Client: The target is a HAD domain-containing protein from Niveibacterium.

Target sequence: MILFLDYDGVLHPLNKKEAKFCRTDLLDAFLVEHPRIEVVLSTSWRQIFPLPALLDMLPSTIAERVIGTTPIFPSAAHEQPAGVREHECRTWLSRNGRGDAIWLALDDNPALFATPERVVLCDPLVGLTPETIDELRQRYRDDRVSEGYGIHF

Starting minibinder: MTEEEKLEAMKKYAKENGYEVSGIDEKLFRIGLKYLKTLSPEQQVIMLALAISPESADEVLEKWRKQ

Computed backbone of the complex, before any changes:
């Protein structure tokens, strides 16, 4: 599975009280439990920082799982159109020969996705929680069952 | 100026303006300084603003693009 990972509102809450990247431990544990999950960075931080810098911001256990970043498309004058991040994610999958891969996104902004069942949503004021990770586990399990058995009737 | 001297100058400036530099703020600043030469002057300003700002990357990028 490919996991598309946002930073803001996921790895840290968007408040002035808590430090950036303060919510990484839960994701760390989840990735250790699921060694076949590969991570692709979908964060807007990628528009500012090169990939090596993005990796230096992460715990090594998460950074080691990162295999790339989603493409950056020129955006001359629009306020991020609906579904734009999903388009970036799907373009990455297509360009990397992963068009048939199961994927999920960890993100805080539902407007950026056209397929809400592929997004595990964080509250941007909270970031990752044990409940968000439990949802991610459940969707990962459900996707593996559907992939493995197909539905007959 | 060395990297360490730049960091200490920024920490001093932040304190003078009532801004508390945390351990993660310092780490992000050092990452910014490490890659500073690979960035355009505009990207350098955005990177430093994001490293020590509570704003999201989208909010910082939006403000910069509207200038």
């Amino acid at each position: 599975m490919i996991l598309f990972l946002d930073y803001d509102g996921v790895l840290h809450p968007l408040n002035k009280k808590e430090a950036k990247f303060c919510r990484t431990d839960l994701l760390d544990a989840f990735l250790v439990e699921h060694p076949r999950i590969e991570v692709v960075l979908s964060t807007s931080w990628r528009q500012i920082f090169p990939l090596p810098a993005l990796l230096d911001m992460l715990p090594s256990t998460i950074a080691e799982r990162v295999i790339g970043t989603t493409p950056i498309f020129p955006s001359a004058a629009h306020e991020q159109p609906a579904g734009v991040r999903e388009h970036e994610c799907r373009t990455w999958l297509s360009r990397n020969g992963r068009g048939d891969a199961i994927w999920l996104a960890l993100d805080d902004n539902p407007a950026l996705f056209a397929t809400p069942e592929r997004v595990v949503l964080c509250d941007p004021l909270v970031g990752l929680t044990p409940e968000t990770i439990d949802e991610l586990r459940q969707r990962y399990r459900d996707d593996r069952v559907s992939e493995g058995y197909g539905i007959h009737f | 100026m060395t990297e360490e001297e730049k960091l200490e100058a920024m920490k001093k400036y932040a304190k003078e303006n009532g801004y508390e530099v945390s351990g993660i703020d310092e780490k992000l600043f050092r990452i910014g300084l490490k890659y500073l030469k690979t960035l355009s002057p505009e990207q350098q300003v955005i990177m430093l603003a994001l490293a020590i700002s509570p704003e999201s990357a989208d909010e910082v990028l939006e403000k910069w693009r509207k200038q």

Consultant: All structures and binding outcomes here are computed predictions, not laboratory measurements.

Client: What does I24→W do in the binder?

Consultant: I24 rests against the target's A19. Predicted affinity is about the same, so the starting design remains the incumbent. Tryptophan also meets A19, and the binder's P54 gains contact with target N15, but the extra bulk seems to add little.

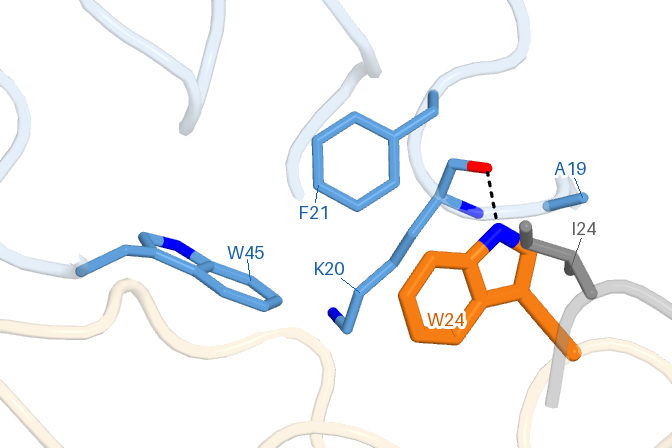
I24→W near target A19, K20, F21 and W45, with the old side chain gray, the new one orange and target residues blue. Only one of the repeated predictions is pictured each time, with dashes for its possible hydrogen bonds; the text counts only contacts that most of the models share.

Client: What about A51→M with E62→V?

Consultant: Neither original residue, in helices 3 and 4 respectively, touches the target consistently. The pair is predicted to improve binding and is carried forward. M51 only grazes the target's K20 and V62 has no steady partner, so the contacts don't explain the gain.

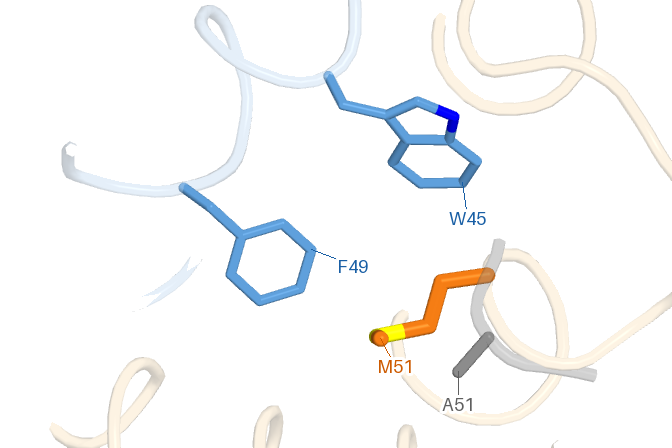
A51→M beside target W45 and F49.

Client: And S56→K?

Consultant: This loop serine sits against the target's D8 and L14. The mutant ranks far lower and is dropped. No reliable bound arrangement emerges; perhaps lysine is too long for the site, despite the nearby negative charge.

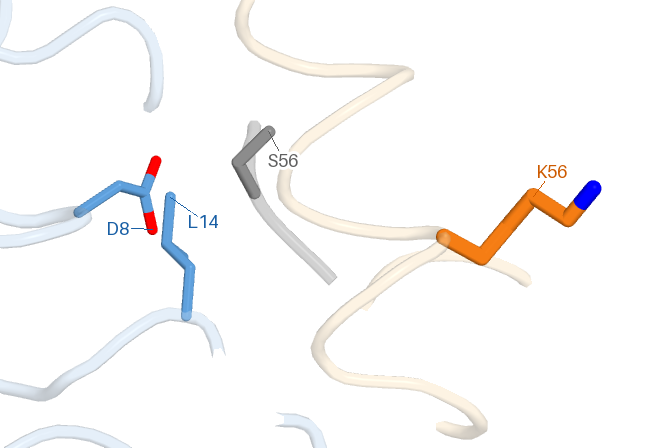
S56→K laid onto the incumbent's pose, with target D8 and L14.

Client: How does P54→D fare?

Consultant: P54, in the same loop, leans on the target's K16. Predicted affinity hardly moves, and the incumbent stays. Aspartate touches target N15 and K16, suggesting that the proline ring is dispensable.

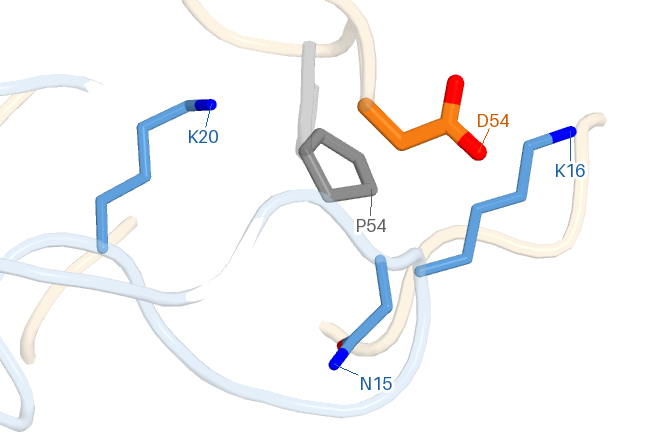
P54→D with target N15, K16 and K20.

Client: Suppose I31→N, P54→A, A57→W and R65→Y come together?

Consultant: On the target, I31 contacts A53, D56 and M57, P54 meets K16, and R65 meets H78. A57 lies against target S44 and W45, its backbone hydrogen-bonded to D8. The combination is predicted to impair binding and is discarded. A54 and Y65 form hydrogen bonds to target K20 and Q47 respectively, but N31 merely brushes D56 and W57 loses the D8 bond. Those losses may outweigh the gains, though no change is isolated.

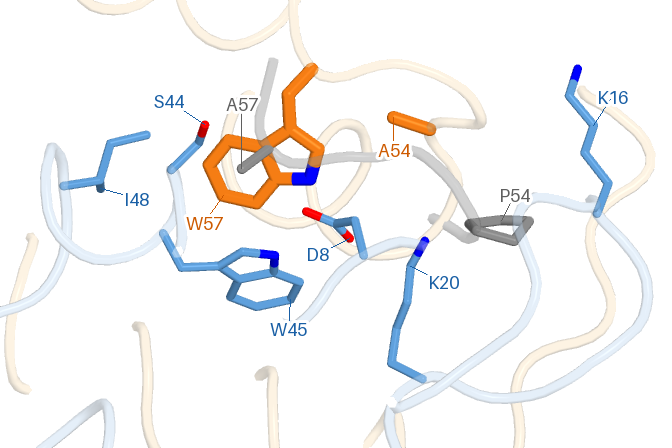
A57→W and P54→A among target D8, K16, K20, S44 and W45.

Client: What happens with S56→H?

Consultant: The serine again starts beside target D8 and L14. Predicted affinity is much lower, so serine stays. As with lysine, the binder cannot be placed with confidence, which suggests a size limit here.

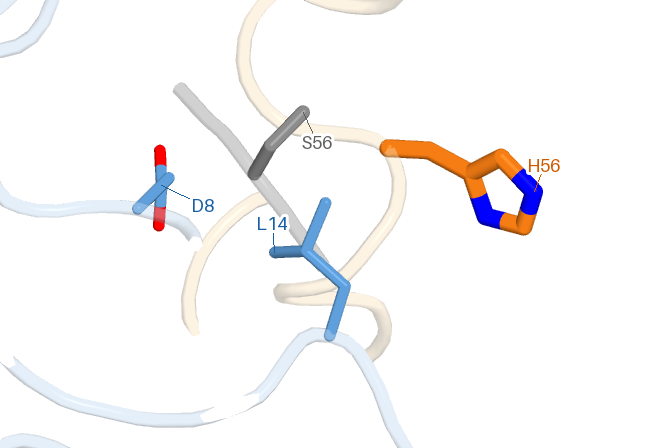
S56→H beside target D8 and L14.

Client: And I31→Y?

Consultant: From helix 2, I31 nestles against the target's A53, D56 and M57. This change is predicted to diminish binding sharply and is rejected. Tyrosine keeps only D56; its ring probably fits the nonpolar A53 and M57 patch poorly.

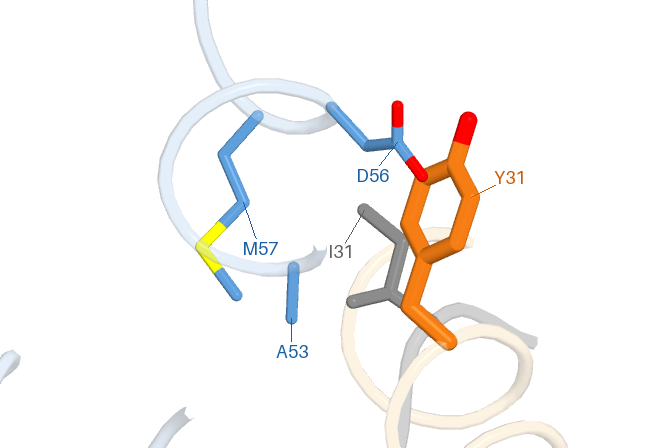
I31→Y with target A53, D56 and M57.

Client: What of I31→F, Y35→L, M51→I and D58→Q?

Consultant: I31 covers that same patch, while Y35 lies along target P50, P52 and A53 and hydrogen-bonds to D56. M51 grazes target K20, and D58 bonds to S44 and touches Q80. The mutant ranks far lower, leaving the incumbent in place. It has no dependable pose, so blame is uncertain, but altering both neighbors on helix 2 could spoil their fit.

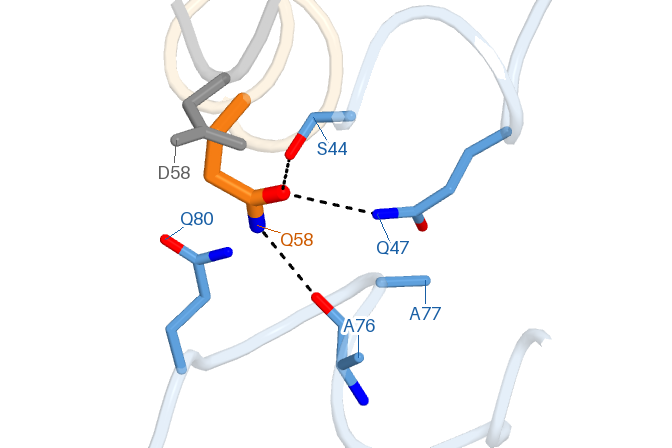
D58→Q near target S44, Q47 and Q80.

Client: How about I31→L, L36→A, D58→E and R65→E?

Consultant: I31 and D58 have the partners just described, R65 touches target H78, and L36 has no steady contact. Predicted affinity is lower, so none is kept. E58 retains the S44 bond and forms a salt bridge with target R85, and E65 hydrogen-bonds to H78, yet L31 loses A53. Isoleucine's exact shape may matter, although the other changes could contribute.

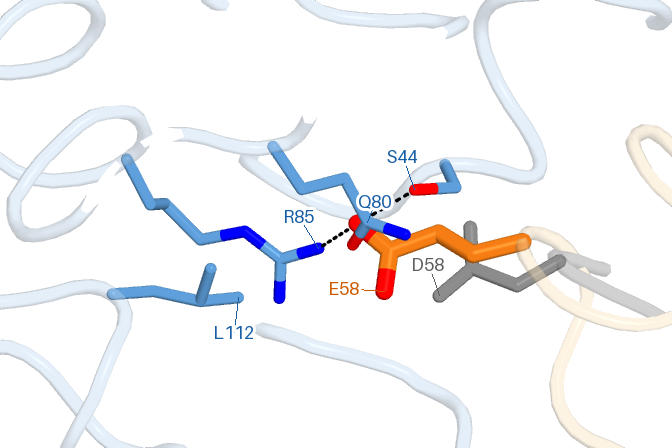
D58→E near target S44, Q80 and R85.

Client: And I31→K, L36→A, S40→P and S56→D?

Consultant: I31 sits on its patch and S56 against target D8 and L14; L36 and S40 make no lasting contact. This set is predicted to impair binding severely and is dropped. K31 holds only target D56, bonding to its backbone, while the new aspartate lies near the target's acidic D8 and D108. Charge repulsion and lost nonpolar packing are both plausible causes.

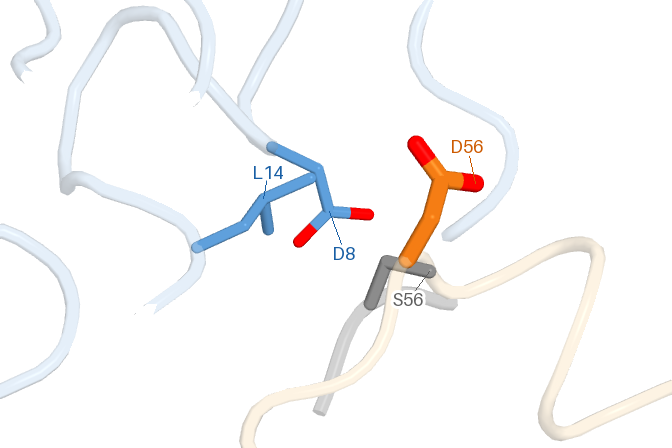
S56→D with target D8 and L14.

Client: What comes of S22→K, I46→K, S53→T and P54→G?

Consultant: In the incumbent, S22 and I46 lack steady partners, the S53 backbone bonds to target K20, and P54 touches K16. The mutant ranks higher and becomes the incumbent. K46 now lies against target I48, as does the binder's Q43, which also bonds to the Q47 backbone. K22, T53 and G54 only skim the target, and binder L28 loses M57. Closer seating of helix 3 may explain the gain, but the credit belongs to the group.

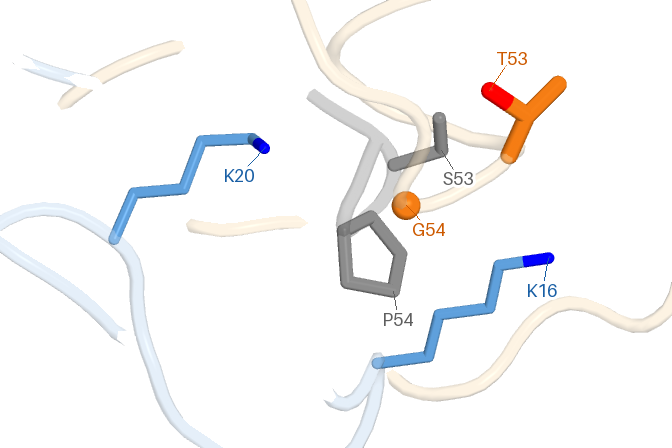
P54→G and S53→T beside target K16 and K20.

Client: What does G23→P do?

Consultant: G23, early in helix 2, has no consistent target contact. The change is predicted to boost binding greatly, giving a new incumbent. Proline has no steady partner either, but binder Y19 now reaches target K16 and hydrogen-bonds to K20, and K22 meets K17, while Y35 gives up some contact. Replacing flexible glycine with rigid proline may hold the preceding loop in a useful position.

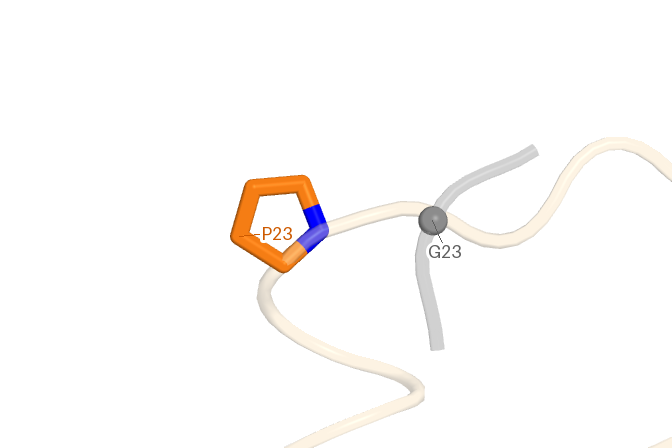
G23→P, with the earlier binder laid onto the new pose.

Client: And M47→L?

Consultant: M47, in helix 3, presses on the target's F49. Predicted affinity is far lower, so methionine stays. Leucine still touches F49, but binder Y19 loses its K20 bond and K22 loses target K17 and E18. The shorter, branched side chain may shift how the binder sits.

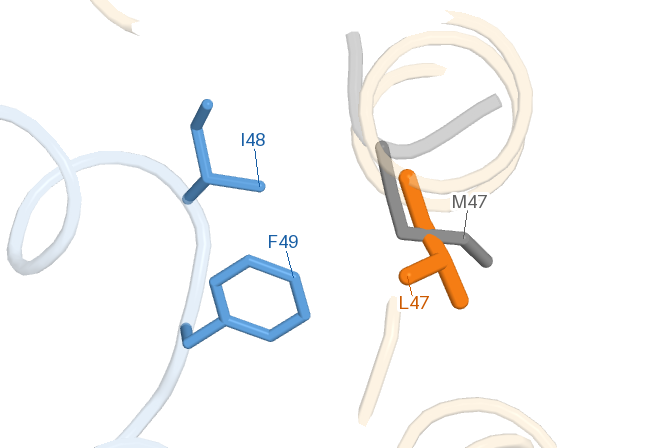
M47→L beside target I48 and F49.

Client: How do Y19→Q, D25→L, I31→R and L50→V fare?

Consultant: Y19 touches target K16 and bonds to K20, which also forms a salt bridge with binder D25. I31 occupies its patch, and L50 contacts target W45, I48 and F49. The mutant ranks much lower and is set aside. Q19 disengages, L25 touches K20 without pairing charges, R31 keeps only D56, and V50 loses I48. The combined losses probably outweigh new contacts from binder E55 and V60.

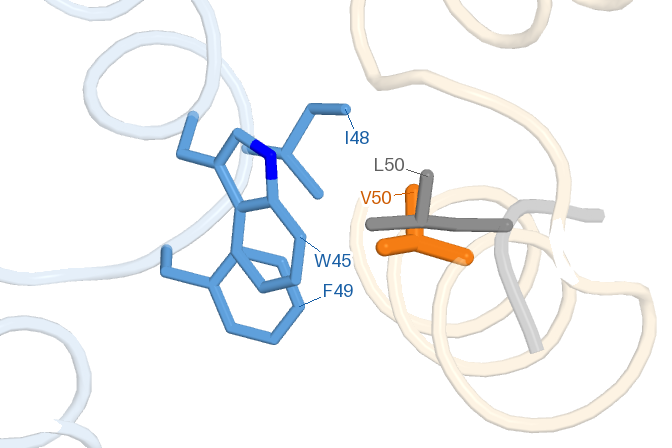
L50→V with target W45, I48 and F49.

Client: What about I24→E, L28→I, K34→R and K46→R?

Consultant: On the target, I24 touches A19 and K20; L28 meets K20, F21, W45 and M57; K34 pairs with D56; and K46 rests on I48. Predicted affinity is essentially unchanged, so the incumbent stands. The arginines keep the lysines' partners, while E24 and I28 lose only K20. Binder Y19 loses its K20 bond, and D25 trades its salt bridge for a bond to that residue's backbone. Largely conserved chemistry likely explains the tolerance.

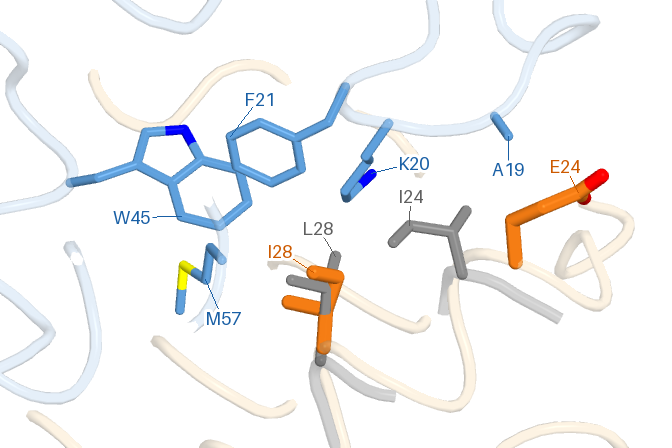
L28→I and I24→E among target A19, K20, F21, W45 and M57.

Client: And Q43→M, M47→E, D58→E and L61→R?

Consultant: Q43 and L61 both engage target Q47 and I48, M47 covers F49, and D58 bonds to target S44 and Q80 and pairs with R85. These changes are predicted to diminish binding greatly and are not adopted. M43, E47 and E58 have no steady contacts, and R61 just brushes Q47. Placing charges against nonpolar I48 and F49 may unseat helices 3 and 4.

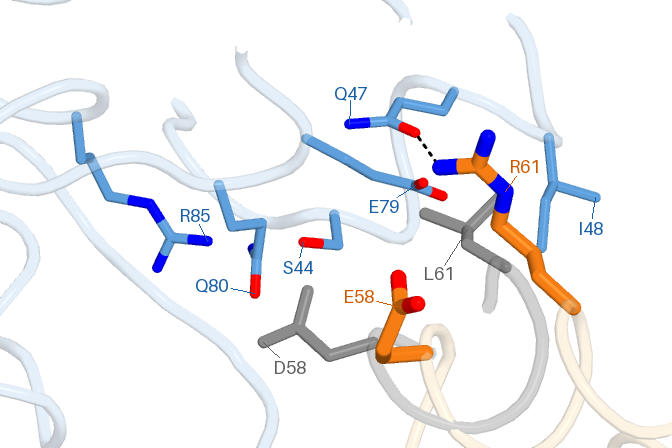
L61→R and D58→E near target S44, Q47, I48, Q80 and R85.

Client: What happens with A57→S?

Consultant: A57, in helix 4, tucks against target S44 and W45, its backbone bonded to D8. The mutant ranks lower, so alanine stays. Serine keeps those contacts and adds a hydrogen bond to D8, so the contacts don't explain the drop. Stripping water from its hydroxyl might cost more than the bond repays.

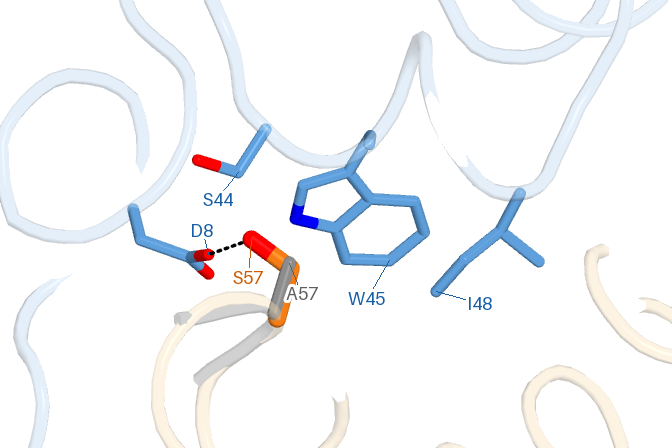
A57→S with target D8, S44, W45 and I48.

Client: Which design is best overall?

Consultant: The incumbent carrying S22→K, G23→P, I46→K, A51→M, S53→T, P54→G and E62→V. It ranks far higher than the start, with a confidently predicted interface.

Final sequence: MTEEEKLEAMKKYAKENGYEVKPIDEKLFRIGLKYLKTLSPEQQVKMLALMITGESADEVLVKWRKQ

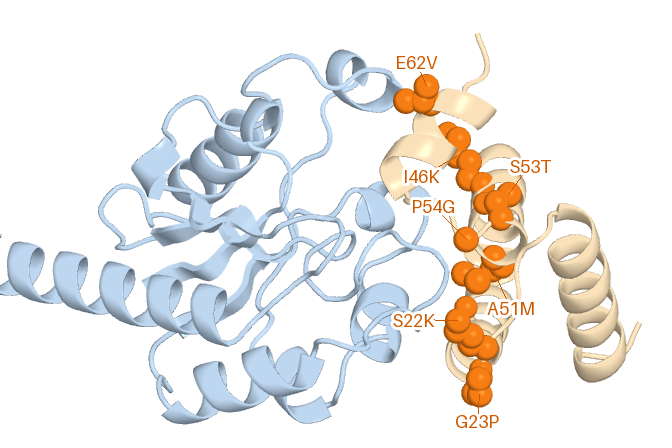
The final complex, with the target pale blue, the binder pale orange and changed side chains as orange spheres.

Client: So what does this target want from a binder?

Consultant: The predictions favor closely fitted nonpolar side chains: I31 on the target's A53 and M57, M47 on F49, L50 and L61 around I48, and leucine or isoleucine at 28 against F21 and W45. Small residues, S56 and A57, suit the area by target D8. Around these, the preferred design pairs Y19 and D25 with target K20, K34 and Y35 with target D56, and D58 with target S44, Q80 and R85. Proline at 23 is favored too, possibly for shaping the backbone.

The predictions argue against bulky or acidic residues at binder position 56, serine at 57, leucine at 47 and replacing I31, though only tyrosine appears alone there and the evidence on acid at 56 also comes from a combined mutant. Extra hydrogen bonds do not appear to make up for a poorer fit.